The target is a glutathione peroxidase from leotiomyceta.

Target sequence: MAACKESPFYNFKVLDRNGREYPLSSTKGKVVLVVNTASKCSFTAQYQGLEDIYRQLREQYEEGFVILGFPCNQFLRQEPGSNDEIQSFCQLNYGVTFPVLAKVNVNGGQTAPIYRWLKKQKRESLGCRRITWNFTKFVIDRHGRVRSRWSPTRKPENLEAHLVELLKEH

Starting nanobody, numbered sequentially along the chain: EVQLVESGGGLVQPGRSLTLSCAASGFTSSIQSMGWYRQAPGKQRELVAAIWRSYANYADSVKGRFTISRDNAKNSIYLQMNSLRPEDTALYYCAALTFSDGATMYWGQGTQVTVSS

Modelled complex:
Amino acid sequence: MAACKESPFYNFKVLDRNGREYPLSSTKGKVVLVVNTASKCSFTAQYQGLEDIYRQLREQYEEGFVILGFPCNQFLRQEPGSNDEIQSFCQLNYGVTFPVLAKVNVNGGQTAPIYRWLKKQKRESLGCRRITWNFTKFVIDRHGRVRSRWSPTRKPENLEAHLVELLKEH
Amino acid sequence: EVQLVESGGGLVQPGRSLTLSCAASGFTSSIQSMGWYRQAPGKQRELVAAIWRSYANYADSVKGRFTISRDNAKNSIYLQMNSLRPEDTALYYCAALTFSDGATMYWGQGTQVTVSS
Repeated sequence: MAACKESPFYNFKVLDRNGREYPLSSTKGKVVLVVNTASKCSFTAQYQGLEDIYRQLREQYEEGFVILGFPCNQFLRQEPGSNDEIQSFCQLNYGVTFPVLAKVNVNGGQTAPIYRWLKKQKRESLGCRRITWNFTKFVIDRHGRVRSRWSPTRKPENLEAHLVELLKEH
Repeated sequence: EVQLVESGGGLVQPGRSLTLSCAASGFTSSIQSMGWYRQAPGKQRELVAAIWRSYANYADSVKGRFTISRDNAKNSIYLQMNSLRPEDTALYYCAALTFSDGATMYWGQGTQVTVSS
């Protein structure tokens, strides 16, 4: 039985807003919500729901929950700014406190390795592996397994019951 | 051959309306989203309106005045522009997104809208 084999999720290199490594190993034992984001989309208001559920679940489960935002400019160029501009936007307009990381590609030949892996783990409801739009969500359990993928239209507040279910797992 | 053809631009007085059309043809990959951009002299091209599935978004400067719509059977989008202002004067471009090579944007040639007394 290979029950002790560690999930590949924790070994991907991702960069923070300053181009420094954000250690995904720090997310071991936590439920992780991964979201590709944009500042100029009809769904950009979802930042408010993400921050609300982040604070609510952190109050109850403390360090057991984290959201990782991955800005992406591939959908009609709706995230054109620099990493610094993106950070300022998120903080000033939505008071975002969860990590918003360096901009990445999520589709095509230059897809970030973490997204290449995520897309292989879960398809959207219509069977598509490609990221279909801004604010696609992946939910990773406390053991680094991708448990679900949610379309851009799924509001963050509607994920709460699913996230709590996974947070109660050991 | 991939084409995006805009039409419907022109010279209009402030407060009047125009409807822009963009017809897409020659696409072998499914068009995921379409939108309208505009560029005024000396300014950068900016998003005006975009539509993905049934969801539309608008630049703040045009909310409540402009409406984007899509006719999937005709592979076309439209921009209804009401209560036009001199600040809306620009070259208006149609854009389409496909997942070719991950994310490929295609552009039309543009149609001029001039709002002047």

All structures and binding effects here are computed estimates that only experiments could confirm.

The first design makes F99L+A103L in the binder's CDR3 and comes out behind the start in the prediction. In the start, F99 rests against target F75, R130 and T132, and A103 against target Q74. The variant cannot be placed reliably, so the cost could lie in the lost aromatic ring, the added bulk at 103, or both.

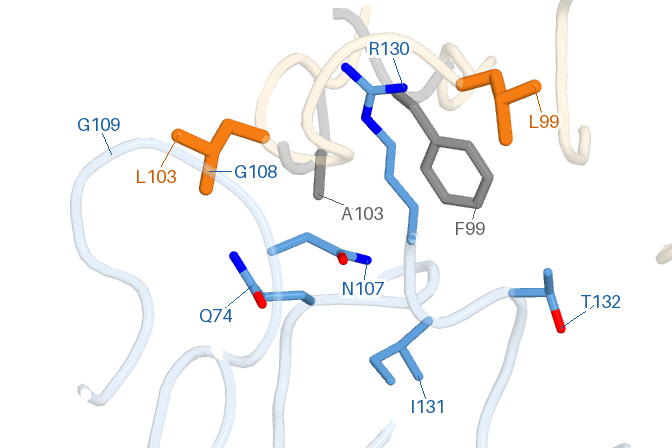
F99L+A103L near target Q74, R130 and T132, with old side chains gray, new ones orange and target residues blue. Dashes in these pictures mark polar contacts in a single prediction; some don't hold up in repeat predictions, and the text doesn't count them.

With A103H alone, computed binding goes down relative to the start. A polar ring replaces the methyl group beside target Q74, and no dependable complex emerges. Histidine may fit this spot poorly, though there are no new contacts to show why.

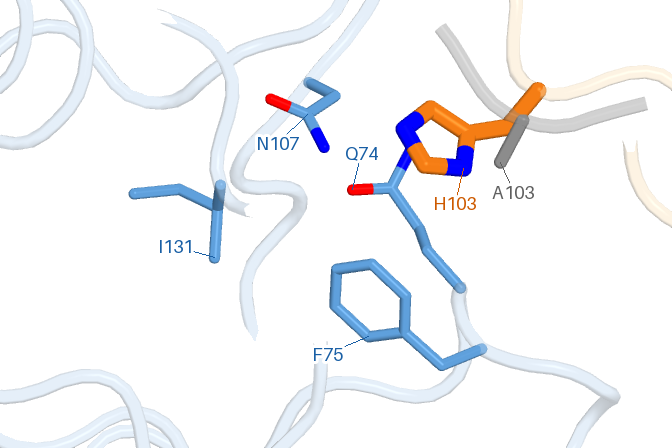
A103H with target Q74, F75, N107 and I131.

Y55L+D101E is strongly disfavored by the calculation. Y55 in CDR2 lies against target F43 and T153, whereas D101 in CDR3 only grazes target G108. The new binding mode is uncertain. Losing an aromatic partner for F43 is the likelier cause, but the substitutions are not tested separately.

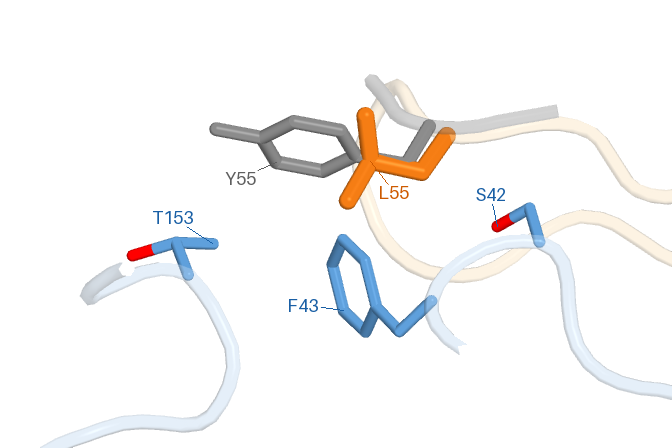
Y55L with target S42, F43 and T153.

L97Q, in CDR3, comes out far ahead in the prediction. The leucine offers only nonpolar contact with target F75 and L76. Glutamine keeps that contact and adds hydrogen bonds to the backbone of target Q74 and L76, which suggests that its amide satisfies polar main-chain groups beside the hydrophobic side chains. Binder F99 loses its contact with target F75, and binder A103 eases away from target Q74, but the gain outweighs these losses. L97Q is carried forward in the best design so far.

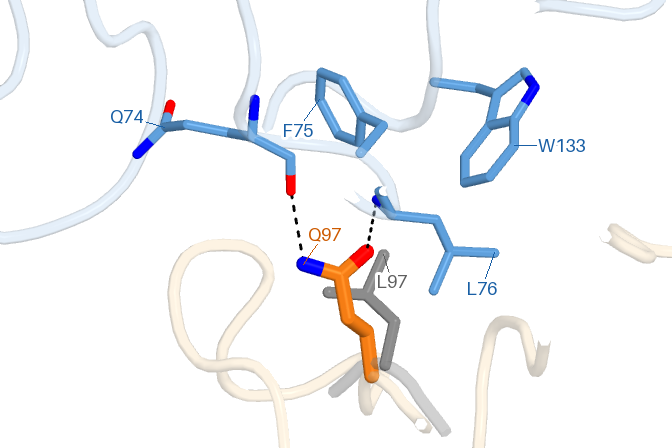
L97Q with target Q74, F75, L76 and W133.

Computed binding drops steeply with G35S+Q97R. G35 in CDR1 sits just within reach of target L76, where even a small side chain might be crowded. Arginine at 97 replaces the backbone-bonding amide with a longer, charged group. Either could disturb the fit, and the model gives no trustworthy arrangement to distinguish them.

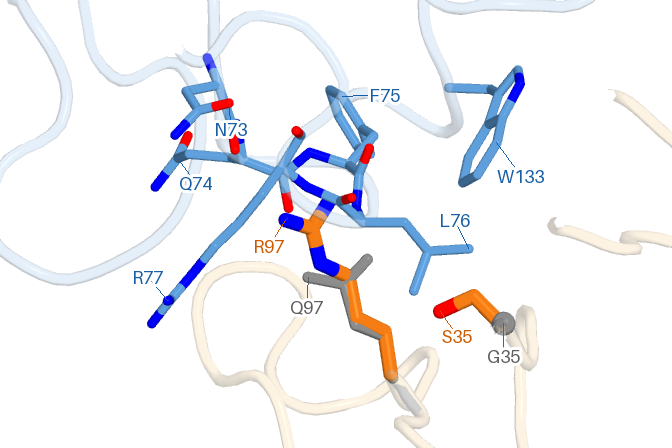
G35S+Q97R laid onto the earlier design's pose, with target Q74, F75, L76 and W133.

Y55L+G102Y falls far behind the best design so far in the prediction. L55 still meets target F43 but loses T153. In CDR3, Y102 settles against target F75, N107 and R130, where glycine made little contact, and binder Q32 gains a hydrogen bond to the backbone of target T132. These additions do not rescue the design. Both designs containing Y55L fare badly, which points to that substitution without clearing Y102.

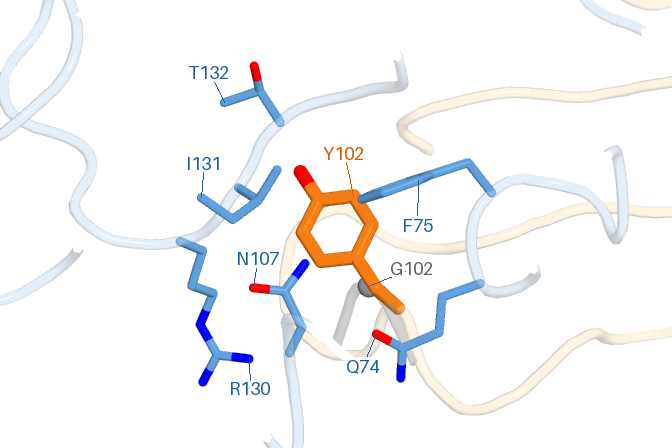
G102Y with target F75, N107, R130 and T132.

The calculation strongly disfavors S33Q. This CDR1 serine nestles against target L76 and W133, and with glutamine the binder has no well-defined placement. The space beside these large hydrophobic residues probably cannot take the longer side chain.

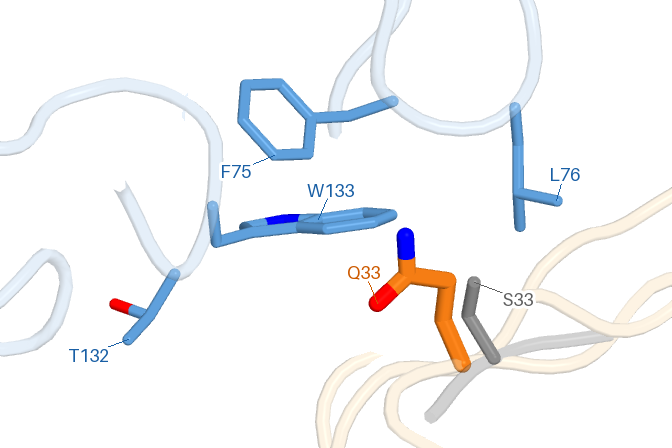
S33Q with target F75, L76, T132 and W133.

R53F+Y55P sends computed binding sharply down. In the best design so far, R53 only brushes target T153, while Y55 covers both F43 and T153. Proline removes that ring and restricts the backbone, so it may reshape CDR2. The modelled complex is too uncertain to confirm this or to reveal what F53 does.

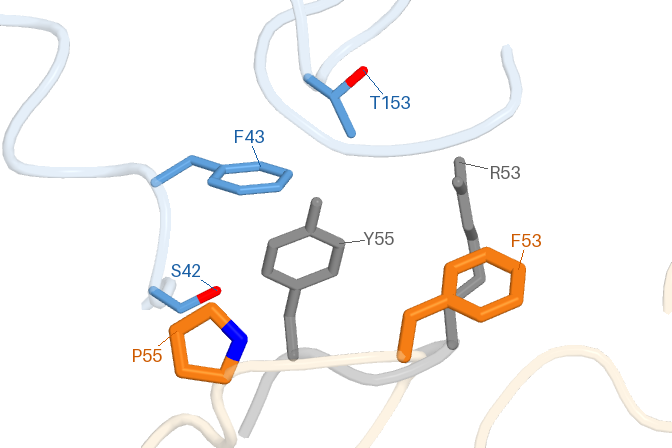
R53F+Y55P laid onto the earlier design's pose, with target S42, F43 and T153.

A56S+Q97Y also comes out far behind in the prediction. A56 in CDR2 has only marginal contact with target S42, so suspicion falls mainly on position 97. A rigid, bulky tyrosine is unlikely to reproduce glutamine's bonds to the backbone of target Q74 and L76, although no reliable structure is available to check.

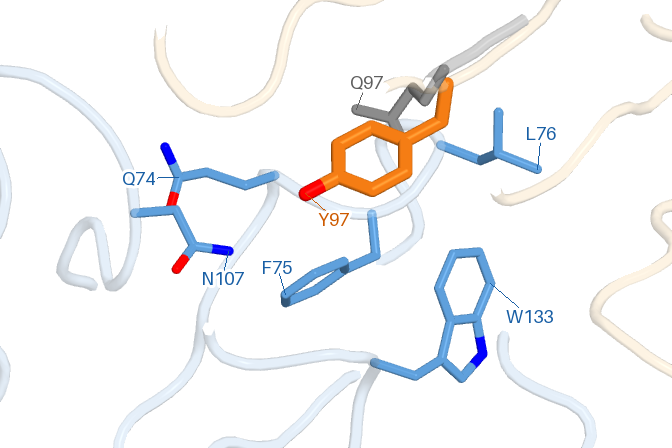
Q97Y with target Q74, F75, L76 and W133.

On its own, Y55R is heavily disfavored by the calculation. A flexible, charged side chain replaces the ring lying on target F43 and T153, and the binder's position becomes uncertain. This single substitution shows that position 55 matters, and it supports the inference that the patch prefers a flat aromatic partner.

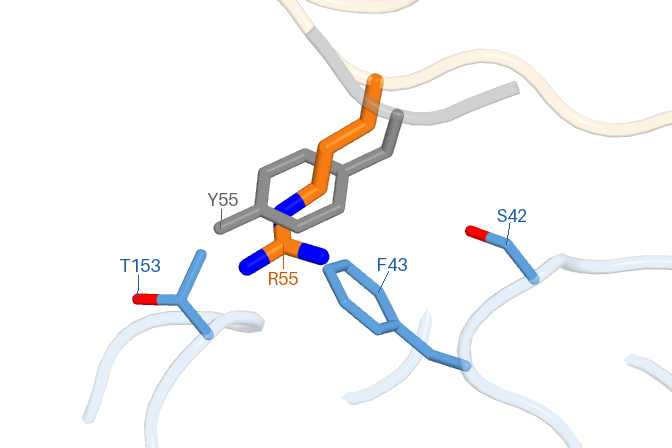
Y55R with target S42, F43 and T153.

With R53G+N57R, computed binding goes down by a wide margin. N57 in CDR2 hydrogen-bonds to the backbone of target K40 and to Q78 while fitting against C41 and S42. Arginine is probably too long to do the same. R53 has little contact to lose, but glycine there could loosen the loop. The variant yields no clear binding mode, leaving both explanations open.

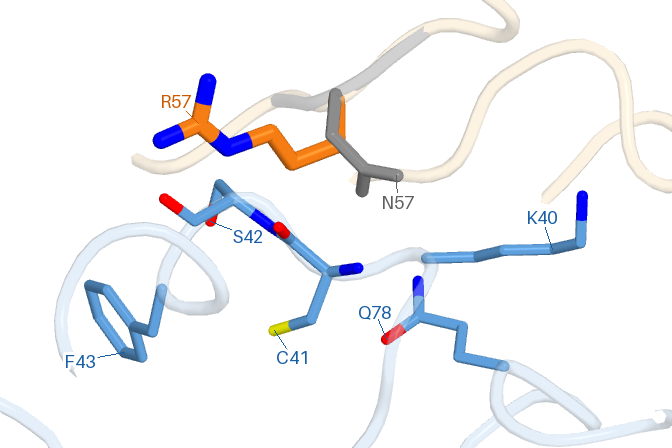
N57R laid onto the earlier design's pose, with target K40, C41, S42 and Q78.

G102T+A103D is favored by the calculation. Both original CDR3 residues only skim the target. Now T102 leans on target F75 and hydrogen-bonds to N107, D103 hydrogen-bonds to target Q74, and binder F99 gains contact with target C128. Threonine's methyl and hydroxyl seem well matched to a spot where a ring adjoins an amide, and aspartate is a good hydrogen-bond acceptor. Neither can be credited alone, and both join Q97 in the best design so far.

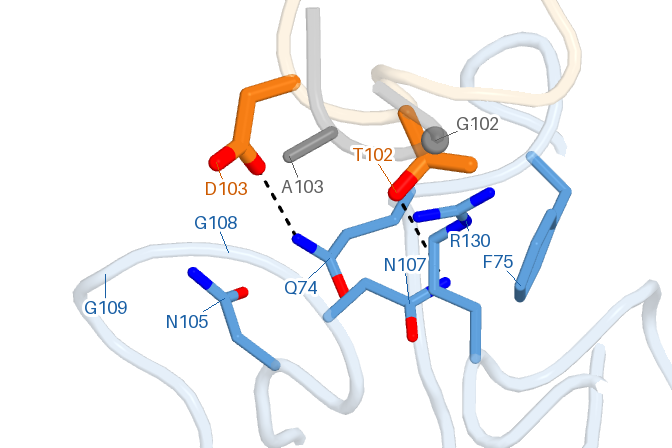
G102T+A103D with target Q74, F75 and N107.

S100R+D103R comes out behind that design in the prediction. At CDR3 position 100, arginine stays as loosely associated with target R130 as serine was. R103 reaches target G108 but gives up the hydrogen bond to Q74. The lost bond, or positive charge brought near R130, could account for the decline.

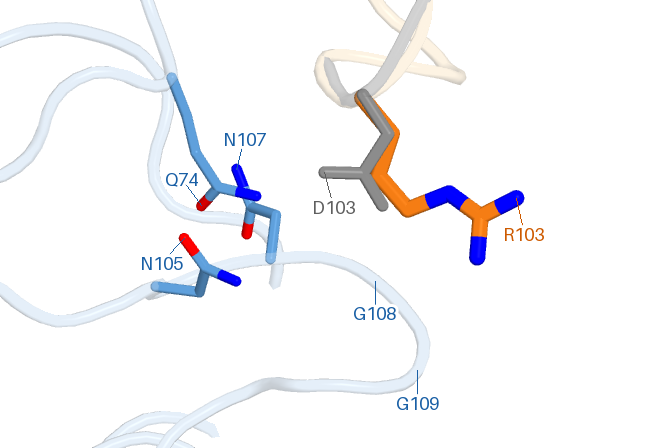
D103R with target Q74, N107 and G108.

Computed binding goes up with M34V+S100D. Position 34 in CDR1 remains at the fringe of target L76 with either side chain. D100, however, forms a backbone-mediated hydrogen bond with target R130, and its negative charge may also suit that neighbor. The contacts point to S100D, though V34 could help indirectly. Both substitutions are kept in the best design so far.

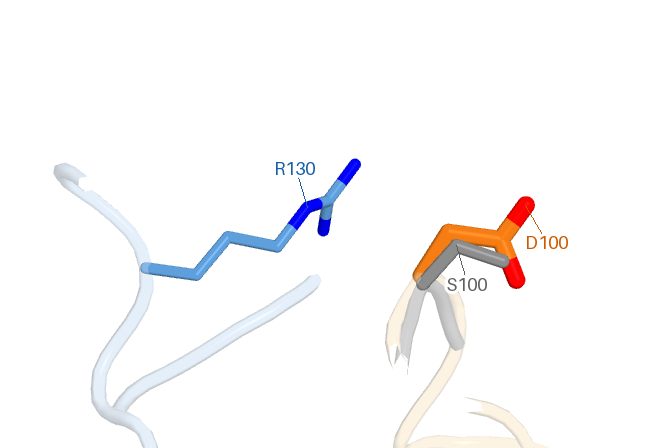
S100D with target R130.

A56R leaves computed binding about level. Like alanine, arginine makes only glancing contact with target S42, so the extra length and charge probably extend into solvent. The substitution is not carried forward.

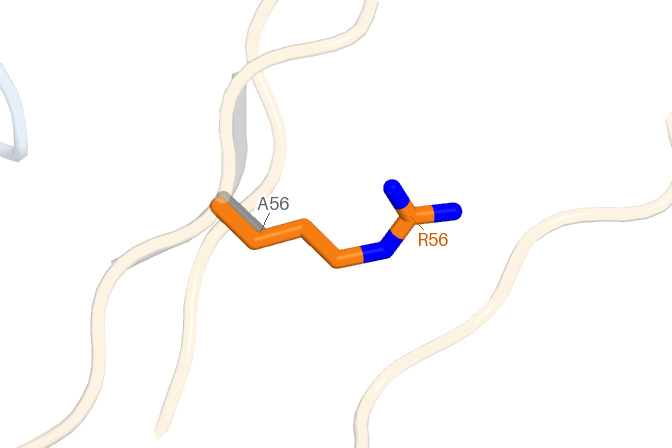
A56R, with no target residue close enough to be drawn.

The calculation disfavors Q32I+N57I by a large margin. I57 still sits against target C41 and S42, but its hydrocarbon side chain cannot keep the hydrogen bonds to the K40 backbone and Q78. In CDR1, Q32 lightly touches target F75, T132 and W133, and I32 stays near only T132. The lost polar contacts at 57 are the most evident explanation, although position 32 may contribute.

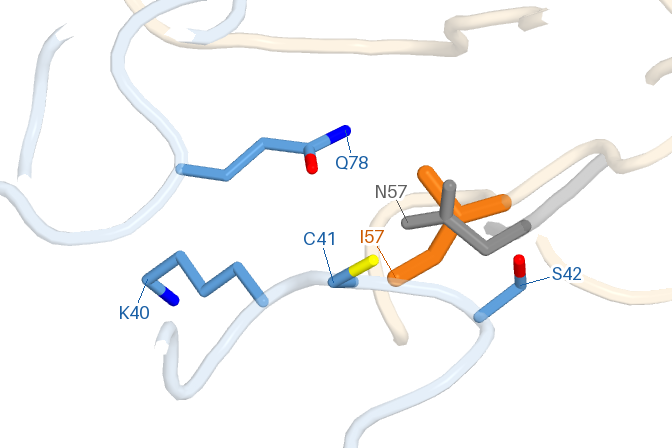
N57I with target K40, C41, S42 and Q78.

G35M lands far behind in the prediction. Glycine has no side chain to accommodate near target L76, and with methionine no credible complex is found. The added bulk likely crowds L76 or the binder residues around it, consistent with the earlier design containing G35S.

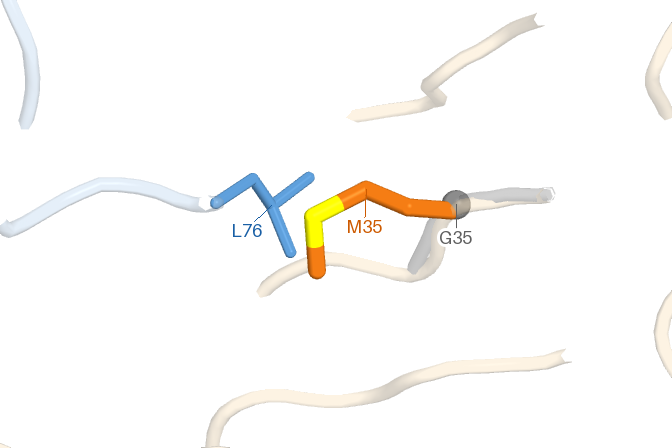
G35M laid onto the earlier design's pose, with target L76.

For S33V+N57G, computed binding goes far down. Valine puts a branched side chain where serine fits against target L76 and W133, and glycine removes the amide that links CDR2 to target K40 and Q78. The resulting geometry is unresolved, so the loss cannot be divided between them.

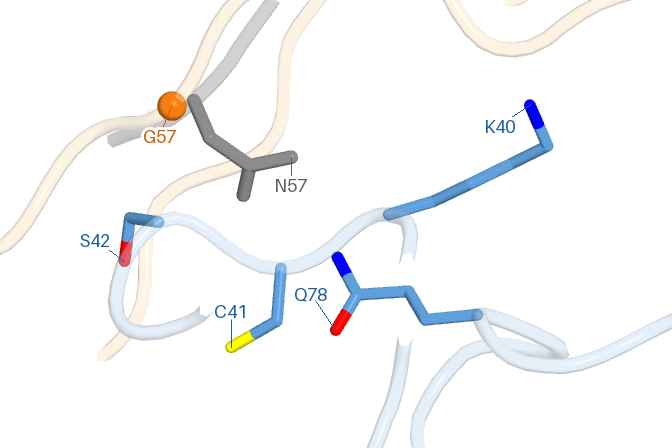
N57G with target K40, C41, S42 and Q78.

The best design overall carries M34V+L97Q+S100D+G102T+A103D. It comes out far ahead of the start in the prediction, and its interface is modelled with confidence.

Final sequence: EVQLVESGGGLVQPGRSLTLSCAASGFTSSIQSVGWYRQAPGKQRELVAAIWRSYANYADSVKGRFTISRDNAKNSIYLQMNSLRPEDTALYYCAAQTFDDTDTMYWGQGTQVTVSS

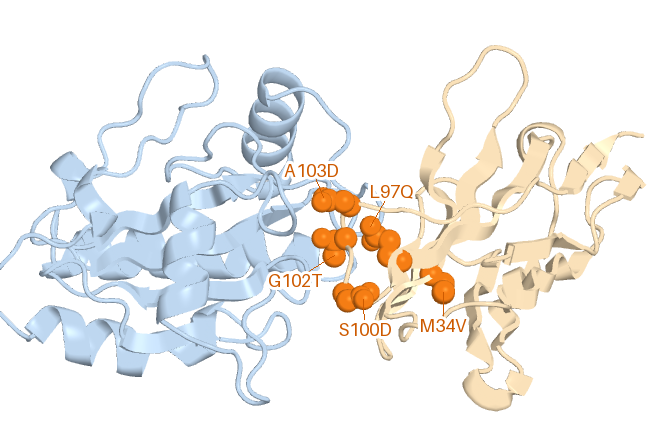
The final complex, with the target pale blue, the binder pale orange and side chains that differ from the start as orange spheres.

The predictions favor a binder that surrounds target F75 and L76 while hydrogen-bonding to the backbone of their loop. Glutamine at binder position 97 does both and gives the clearest gain. Framework Y37 also bonds to the backbone of target L76, and binder M105 lies against target L76 and R77, though neither is varied here. Nearby, the calculation prefers very small residues, serine at 33 and glycine at 35.

In CDR2, the favored arrangement has an aromatic Y55 against target F43 and T153, and a short amide, N57, bonding to target K40 and Q78. Binder W52, also untested, spans target F43, W133, P152 and T153. In CDR3, F99 meets target C128, and compact polar or acidic residues are favored, with the caveat that all arrive in paired substitutions: D100 by target R130, T102 by target F75 and N107, and D103 by target Q74.

The predictions argue against bulk at binder positions 33 and 35 and against losing the ring at 55. On the evidence of paired substitutions, they also argue against replacing the amides at 57 and 97, or placing arginines at both 100 and 103. Position 56 accepts arginine with no computed benefit.